Reading the interface of a nanobody against a dehydrogenase domain

The starting design is a nanobody that sits with its CDR2 and CDR3 loops on neighbouring patches of its target, a 6-phosphogluconate dehydrogenase NADP-binding domain-containing protein from Pseudomonadota. All structures and effects on binding here are a prediction model's presumably sensible guesses, and none has been measured.

Target sequence: MRICMIGVGLMGHGIAKNILRAGSYHLSFLHHDGNQPIDDLLAAGAIQSETMSMICPNADIILLCVTGAPEVETVLFSEQGVFANAQPGQIVLDCSTSLPEKSRTFAKRLATKQIRFIDAAMTRTPKEAEQGKLNLILGGDEADIQEVMDLLNCFADKITFAGPVGAGHGLKLIHNYVSLGFAAILSEAAAAPAQKPLTHKH

Starting nanobody: EVQLVESGGGLVQAGGSLGLSCSASGLTVSDAVNGWYRQAPGKQREFVARITRAGRTYYADTVKGRFTISRDNAKNTVYLQMNSLKPEDTAVYYCSSYTNTPPDYWGQGTLVTVSS

The two are predicted to dock like this:
């Protein structure tokens, strides 16, 4: 499989390393002026590129690991972004921190070119990313998720299916809320998947 | 050496049907993303159909419901069945294969002419 990766920062570097360690993927990534060294990725066989037009058109999976929803939107929908360069049947796998309603909007727009979308919200830190021990919370079509499971297992310890597109980010928001130590809110948040409508019928 | 060889092109009347074949050697079609593209005279090459590694199929809006992409892994061959053909379907048709690593492979093309 060909993986086009966008975002090799603190989390993305560890993800890329673990994908390369599996040995069964061709990994290409966009060069950017991030602070992370990339020499070990190159030594492990990753291919650096300067443009999306060189790496996106024939990737099986376009993996995003950028800062948040505004950056995801720019990467996807800028004039020379993923949407401009992608082909029908490709999967956008968004591991960025983002918002459920934004993920649903992005997925709807990508679907106009028959591009599939999976939100894969991450928990844990860059240390666990390096160790291949992230926890992932997935939103998307179950059949599409099955196609990427082997890839996800390269860098994830626990993988939770939360429901349709946006549900991964939705459940992560509840998880982060709980992690802030609000015990009464924790009891209500444990019920919140039914209270936070993760439906995305359009 | 990888080769893709299209066959089955020709002249057909509007409303008719034609089946294209793409025989592959030096690669395994089940391990690749396979596609069909077409180029009419004076126009850019355009997407027609794609079959993914998982066997999912995708079509350009202009051919949905009329064209079917498939593959036979035992024969290492990709097919495009074209039904209800229209004069605007007249083009050179190219098959493509995108393996696990670059480069991408293209056939030499087969001409389809649809007369009114």
């Amino acid at each position: 499989m060909r993986i086009c990766m966008i975002g090799v920062g603190l989390m993305g570097h560890g993800i890329a390393k673990n994908i390369l360690r599996a040995g069964s993927y061709h990994l290409s990534f966009l060069h950017h002026d991030g602070n992370q060294p990339i020499d070990d990725l190159l030594a492990a066989g990753a291919i650096q590129s300067e443009t999306m037009s060189m790496i996106c058109p024939n990737a099986d999976i376009i993996l995003l690991c950028v800062t948040g929803a505004p950056e995801v939107e720019t990467v996807l929908f800028s004039e020379q972004g993923v949407f401009a360069n992608a082909q029908p049947g490709q999967i956008v796998l968004d591991c960025s921190t983002s918002l459920p309603e934004k993920s649903r909007t992005f997925a709807k727009r990508l679907a106009t070119k028959q591009i599939r979308f999976i939100d894969a919200a991450m928990t844990r830190t860059p240390k666990e990313a390096e160790q291949g021990k992230l926890n992932l919370i997935l939103g998307g079509d179950e059949a599409d998720i099955q196609e990427v499971m082997d890839l996800l297992n390269c860098f994830a310890d626990k993988i939770t299916f939360a429901g349709p597109v946006g549900a991964g980010h939705g459940l992560k928001l509840i998880h982060n809320y709980v992690s802030l130590g609000f015990a009464a809110i924790l009891s209500e948040a444990a019920a919140a998947p039914a209270q936070k409508p993760l439906t995305h019928k359009h | 050496e990888v080769q893709l060889v299209e066959s089955g092109g020709g002249l057909v009347q509007a409303g008719g049907s034609l089946g294209l074949s793409c025989s592959a050697s030096g690669l395994t079609v089940s391990d690749a993303v396979n596609g069909w593209y077409r180029q009419a005279p004076g126009k850019q090459r355009e997407f027609v159909a794609r079959i993914t590694r998982a066997g999912r199929t995708y079509y350009a809006d202009t051919v949905k419901g009329r064209f079917t992409i498939s593959r036979d892994n035992a024969k290492n061959t990709v097919y495009l069945q074209m039904n209800s053909l229209k004069p605007e379907d007249t083009a050179v048709y190219y098959c493509s294969s995108y393996t696990n690593t670059p480069p991408d492979y293209w056939g030499q093309g087969t001409l389809v002419t649809v007369s009114s």

Numbering runs sequentially along each chain, not by an antibody scheme. In CDR3, binder residues Thr99 to Pro102 lie against the target strands carrying Met1, Arg2 and His26, while binder Asp104 forms a salt bridge with that arginine. In CDR2, Arg50 and Tyr58 meet the target loop around Pro88, as does framework Phe47. Binder Arg53 pairs with target Asp60, and binder Arg56 with target Asp144 and Glu147. Each variant is made from and compared with the reference, the best design so far.

What happens when N100Y puts an aromatic ring into CDR3?

Prediction: The variant is a poorer predicted binder and is set aside. Binder Asn100 hydrogen-bonds to the backbone of target Met1, whereas tyrosine only grazes that area, and binder Arg53 also loses its contact with Met1. The added bulk seems a poor exchange for a well-placed polar group.

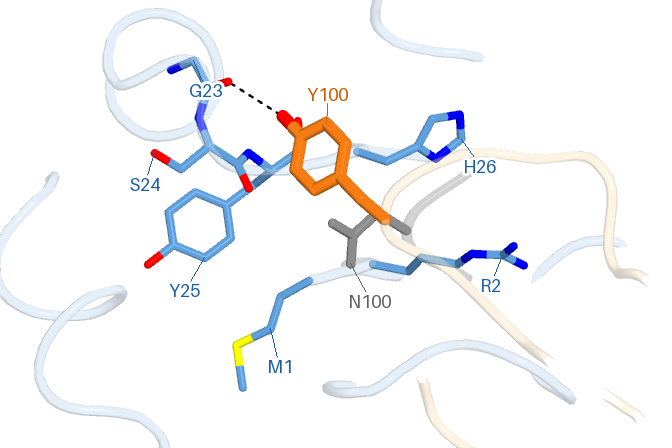
N100Y near target Met1, Arg2 and His26, with the old side chain gray, the new one orange and the target's residues blue. Each close-up shows one of several predicted models, with close polar atoms joined by dashes; some don't hold up in repeat predictions, and the text doesn't count them.

Does one more carbon in CDR1, through V33I, make a difference?

Prediction: Predicted binding is about the same, so Val33 stays. Isoleucine rests against target Asp60, which valine hardly reaches, but a hydrocarbon probably gains little from touching a charged residue.

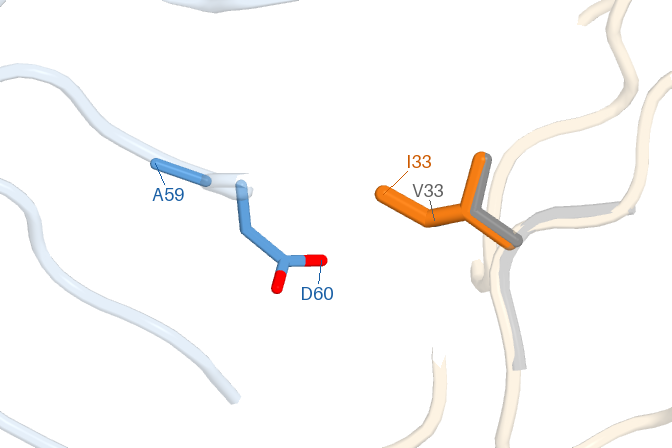
V33I beside target Ala59 and Asp60.

What if Y58T puts a small polar residue into CDR2?

Prediction: This is a far poorer predicted binder, and it is dropped. Binder Tyr58 lies against target Pro88, Gly89 and Gln114 and hydrogen-bonds to Arg116. With threonine, the nanobody cannot be placed reliably, perhaps because so short a side chain cannot cover that patch.

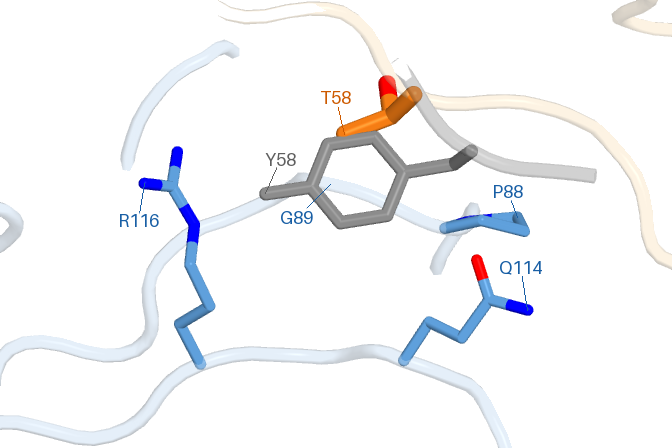
Y58T with target Pro88, Gly89, Gln114 and Arg116.

How does CDR3 respond to D104Y, which trades a charge for a ring?

Prediction: The mutation gives a far poorer predicted binder, so Asp104 remains. The aspartate pairs with target Arg2 and hydrogen-bonds to target Asn58, while the variant has no convincing position on the target. Losing the salt bridge is a plausible cause, though bulk may contribute.

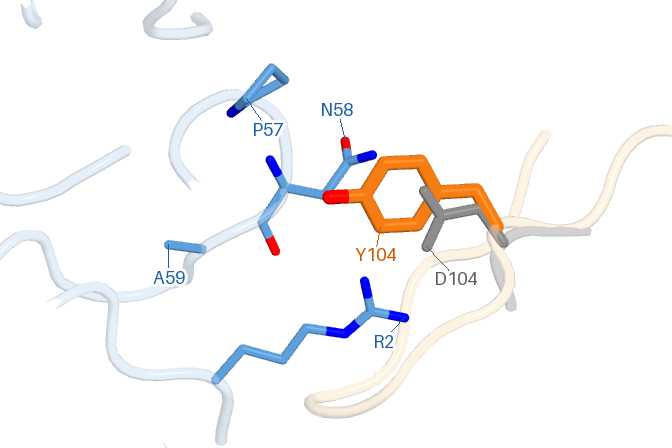
D104Y laid onto the earlier design's pose, near target Arg2 and Asn58.

What follows when Y58F removes just a hydroxyl from CDR2?

Prediction: The variant is a better predicted binder and becomes the reference. Phe58 keeps the contacts with target Pro88, Gly89 and Gln114, and leans on Arg116 instead of hydrogen-bonding to it. Elsewhere, binder Asp104 stops packing against target Asn58. Together with the threonine result, this suggests that the patch rewards the ring, and that the hydroxyl's bond may not repay the cost of shedding water.

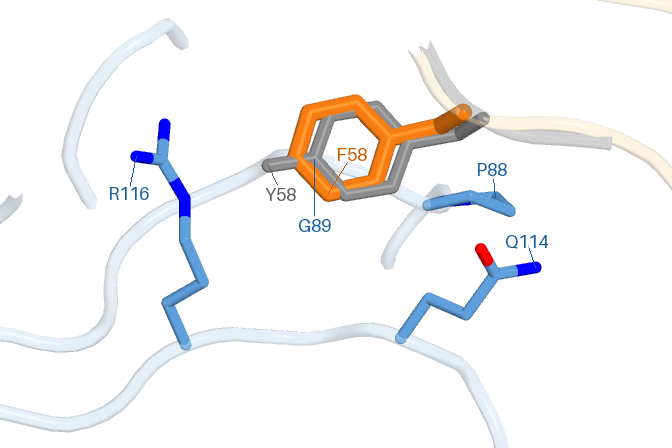
Y58F among target Pro88, Gly89, Gln114 and Arg116.

What do T52I in CDR2 and Y98H in CDR3 do together?

Prediction: They make a better predicted binder, and both are carried forward. Where binder Tyr98 simply rests on target Asn58, His98 also lies against Arg2 and hydrogen-bonds to Arg2 and Asp60. Binder position 52 stays marginal with either residue. Meanwhile, binder Asn100 settles against target Met1, and binder Arg56 loses its salt bridge to target Glu147. Histidine, able both to donate and to accept a hydrogen bond, looks the likelier contributor, but neither mutation is tested alone.

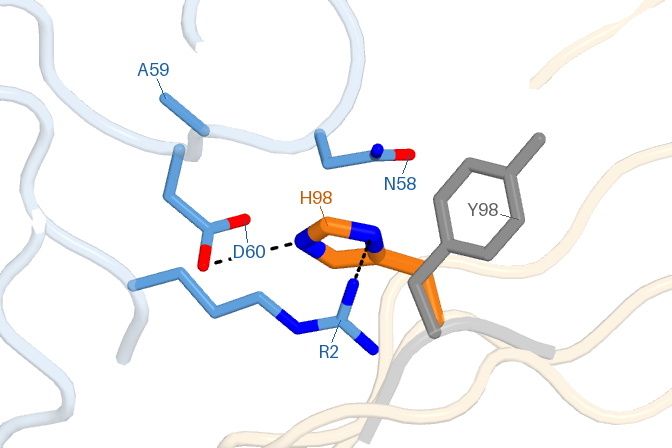
Y98H with target Arg2, Asn58 and Asp60.

What comes of N100T, one small polar residue for another in CDR3?

Prediction: A poorer predicted binder results, and the reference stands. Threonine keeps the hydrogen bond to the backbone of target Met1 and bonds to Arg2 through its own backbone, but no longer nestles against Met1. That loss may matter, although binder Arg56 regains contacts with target Arg116 and Glu147, so the explanation is incomplete.

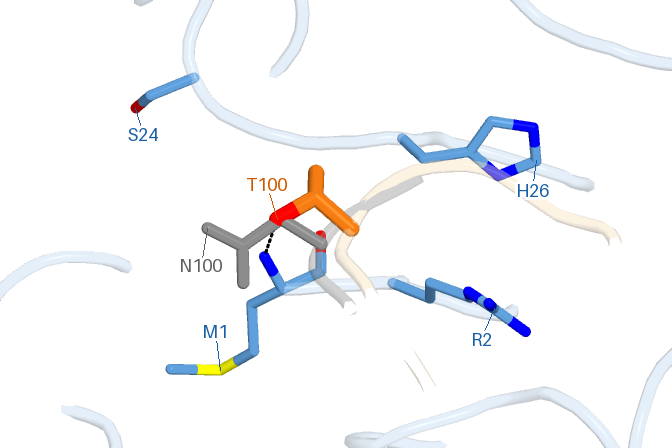
N100T near target Met1, Arg2 and His26.

Suppose R50Q takes a positive charge out of CDR2. What then?

Prediction: The variant is a far poorer predicted binder and is discarded. Binder Arg50 hydrogen-bonds to the backbone of target Pro88. With glutamine, the nanobody docks differently, and Gln50 bonds to the backbone of target Leu42 and Ala46. A long, positive donor may help hold the original orientation.

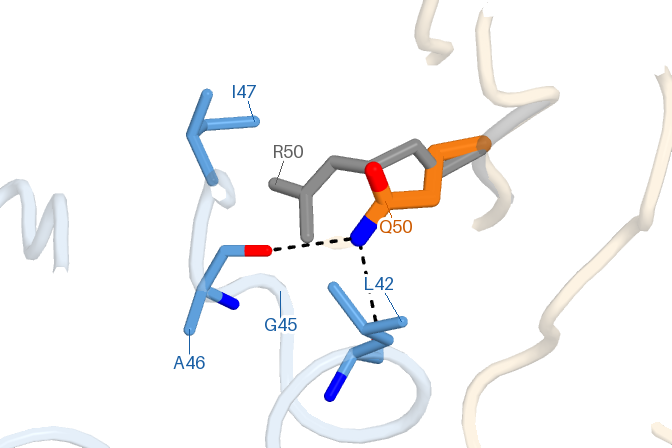
R50Q with the old binder laid onto the new pose, near target Leu42 and Ala46.

How does a longer polar side chain fare in CDR3 with T101Q?

Prediction: It is an essentially equivalent predicted binder, so Thr101 is kept. Glutamine adds contact with target His26, to no evident benefit. The hydrogen bond to target Arg2 comes from the binder's backbone and survives the swap.

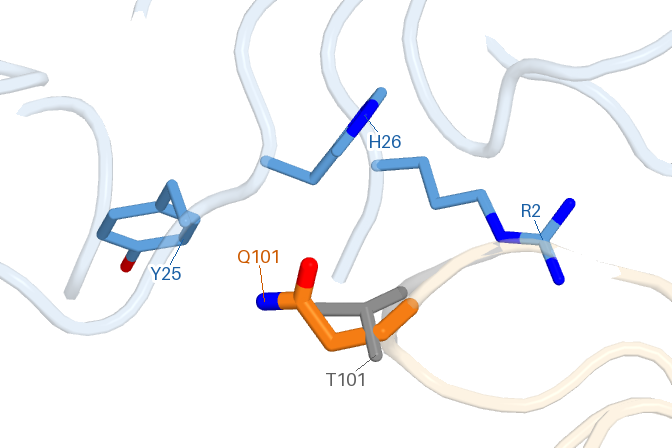
T101Q beside target Arg2, Tyr25 and His26.

And what about the shorter amide, T101N?

Prediction: This one is a poorer predicted binder and is not adopted. Asparagine makes the same backbone bond to target Arg2 as threonine, so the contacts do not explain the decline.

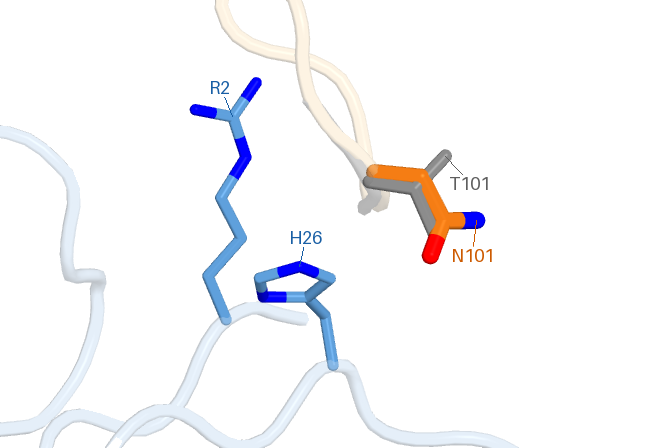
T101N beside target Arg2 and His26.

What if N100G removes a CDR3 side chain altogether?

Prediction: Glycine makes a far poorer predicted binder, and Asn100 stays. The hydrogen bond and close fit to target Met1 disappear, and binder His98 loses its bond to target Asp60. Contacts gained by CDR2 with target Gln87 and Glu147 do not compensate. Glycine's flexibility may let the effect spread along the loop.

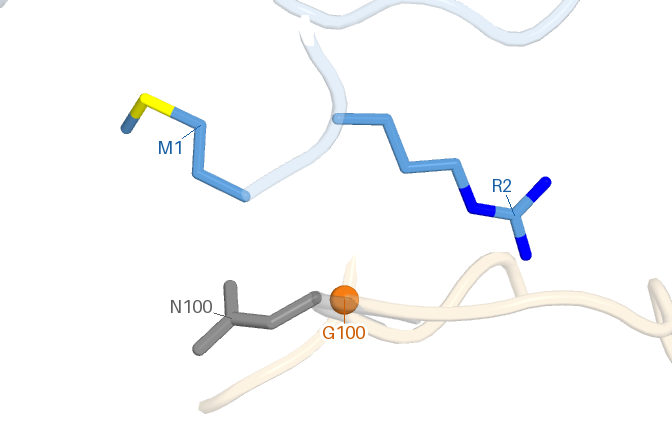
N100G with target Met1 and Arg2.

What happens when T99L and N100R enlarge two adjacent CDR3 residues?

Prediction: The pair yields a far poorer predicted binder, and neither is kept. Leu99 preserves the backbone bond to target Arg2, and Arg100 still lies against target Met1, bonding backbone to backbone. These similar contacts hardly explain the drop. A new positive charge near target Arg2 could be unfavorable, but the two mutations cannot be separated.

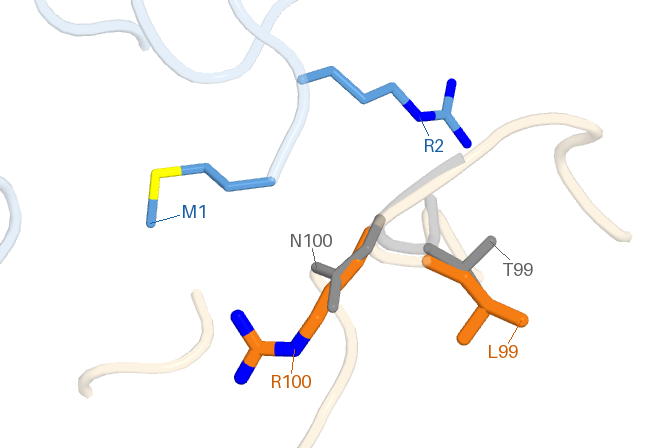
T99L and N100R with target Met1 and Arg2.

How does F58Y in CDR2 combine with N100E in CDR3?

Prediction: The combination is a far poorer predicted binder, leaving the reference unchanged. Tyr58 recovers its hydrogen bond to target Arg116 and binder Arg56 its salt bridge to target Glu147, but Glu100 loses asparagine's hold on target Met1 and only brushes Arg2. Tyrosine has already compared unfavorably with phenylalanine, so both mutations may contribute.

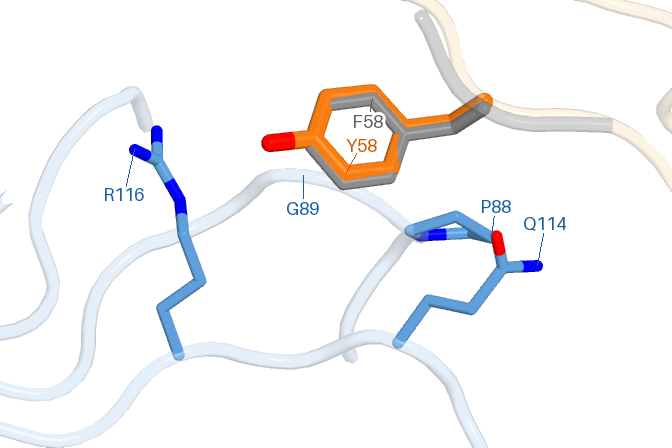
F58Y among target Pro88, Gly89, Gln114 and Arg116.

What does R50K, one positive residue for another, do in CDR2?

Prediction: Lysine gives a better predicted binder, which becomes the reference. It keeps arginine's hydrogen bond to the backbone of target Pro88 and also fits against that proline. Its slimmer tip may let the hydrocarbon stem approach the ring while preserving the charged donor that glutamine lacks.

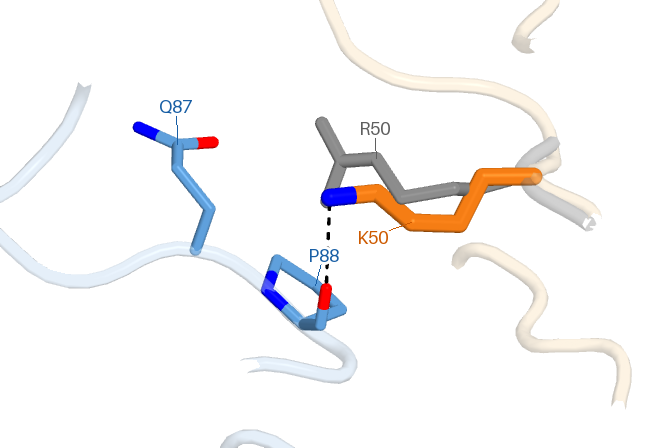
R50K beside target Gln87 and Pro88.

Where do H98Q and N100M, both in CDR3, take the design?

Prediction: They produce a poorer predicted binder and are left behind. Gln98 touches target Arg2 and bonds to the backbone of Asn58, but lacks histidine's bonds to Arg2 and Asp60. Met100 trades target Met1 for contact with Ser24 and a backbone bond to Arg2. Binder Lys50 also loses its fit against target Pro88, while binder Arg56 gains contact with target Arg116. The lost polar bonds may be responsible, in unknown shares.

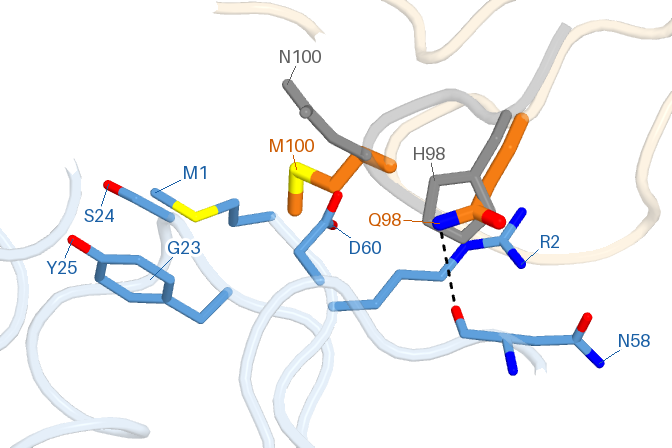
H98Q and N100M with target Met1, Arg2, Ser24, Asn58 and Asp60.

What if F58T shrinks a CDR2 residue while P102W enlarges one in CDR3?

Prediction: This is a far poorer predicted binder, and the reference holds. There, Phe58 covers target Gly89, Gln114 and Arg116, and Pro102 sits against target Arg2 and His26. The variant has no dependable placement. Threonine at binder position 58 is already damaging alone, so little can be concluded about tryptophan.

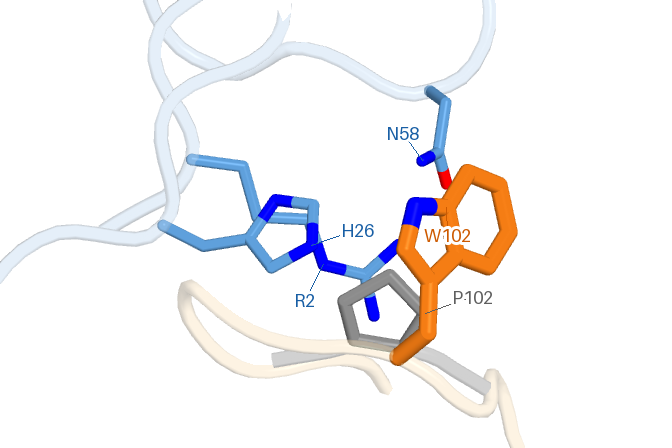
P102W laid onto the earlier design's pose, near target Arg2, His26 and Asn58.

How does CDR3 take N100Q together with P102E?

Prediction: The result is a far poorer predicted binder, which is not kept. Its docking is too uncertain to show what replaces the contacts of binder Asn100 with target Met1, or of binder Pro102 with target Arg2 and His26. Glutamate might seem a natural partner for that arginine, but proline's rigidity or asparagine's exact reach may matter more.

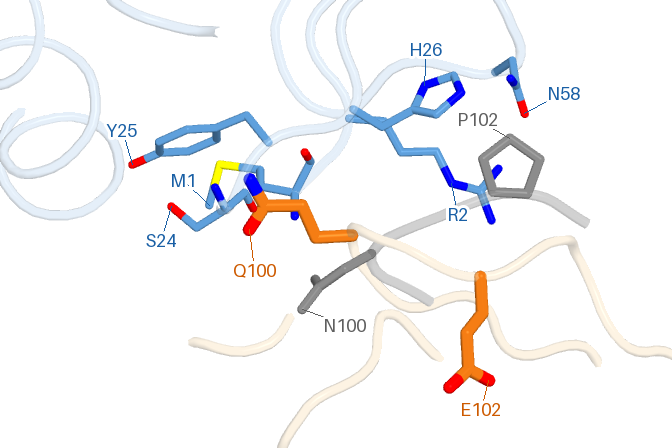
N100Q and P102E laid onto the earlier design's pose, near target Met1, Arg2 and His26.

What about F58Q in CDR2 paired with P102Y in CDR3?

Prediction: These also make a far poorer predicted binder and are dropped. No trustworthy arrangement emerges once the phenyl ring facing target Gln114 and Arg116 and the proline facing target Arg2 and His26 are both replaced. Either loss could be the cause.

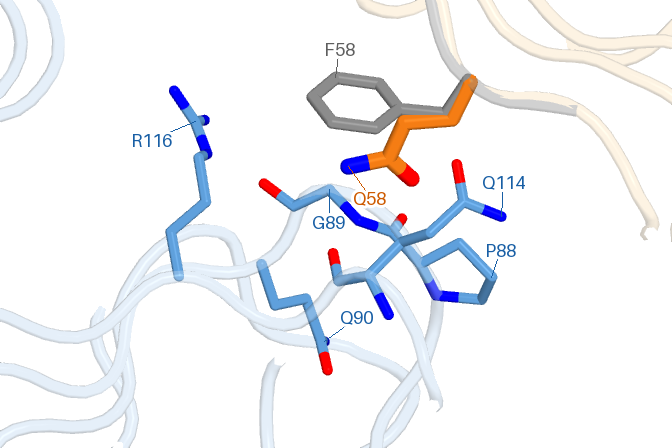
F58Q laid onto the earlier design's pose, near target Pro88, Gly89, Gln114 and Arg116.

The best design overall carries R50K, T52I, Y58F and Y98H. It is a far better predicted binder than the start, with a confidently modelled interface.

Final nanobody: EVQLVESGGGLVQAGGSLGLSCSASGLTVSDAVNGWYRQAPGKQREFVAKIIRAGRTFYADTVKGRFTISRDNAKNTVYLQMNSLKPEDTAVYYCSSHTNTPPDYWGQGTLVTVSS

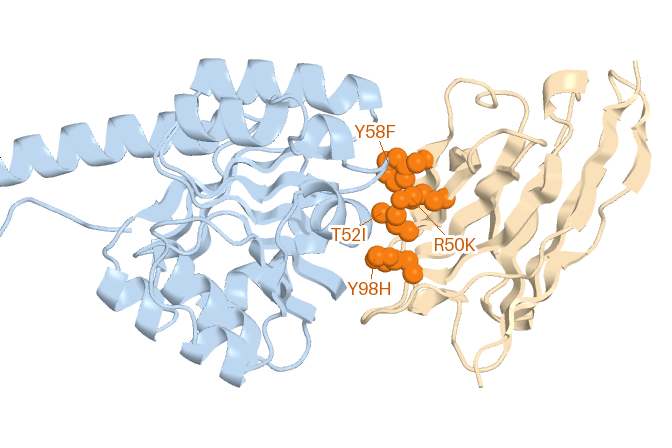
The whole final complex, with the target pale blue, the binder pale orange and the side chains that differ from the start as orange spheres.

So what does this target want from a binder? In CDR2, the predictions favor a plain aromatic ring at position 58, against target Gly89, Gln114 and Arg116, and lysine at 50, which both touches and hydrogen-bonds to target Pro88. Binder Phe47, the salt bridges from Arg53 and Arg56 to target Asp60 and Asp144, and the backbone bond from Tyr59 to target Gln114 persist, though their importance is untested.

In CDR3, the predictions favor compact residues around target Met1 and Arg2: asparagine at 100, aspartate at 104 and probably histidine at 98, whose benefit is seen only alongside Ile52. Positions 99 and 101 bond through their backbones, with threonine or glutamine preferred to asparagine at 101. Pro102 seems worth keeping, although it is only ever changed in pairs. The predictions argue against removing the ring at 58, neutralizing 50 or 104, or replacing Asn100, and against assuming that an extra contact makes a better design.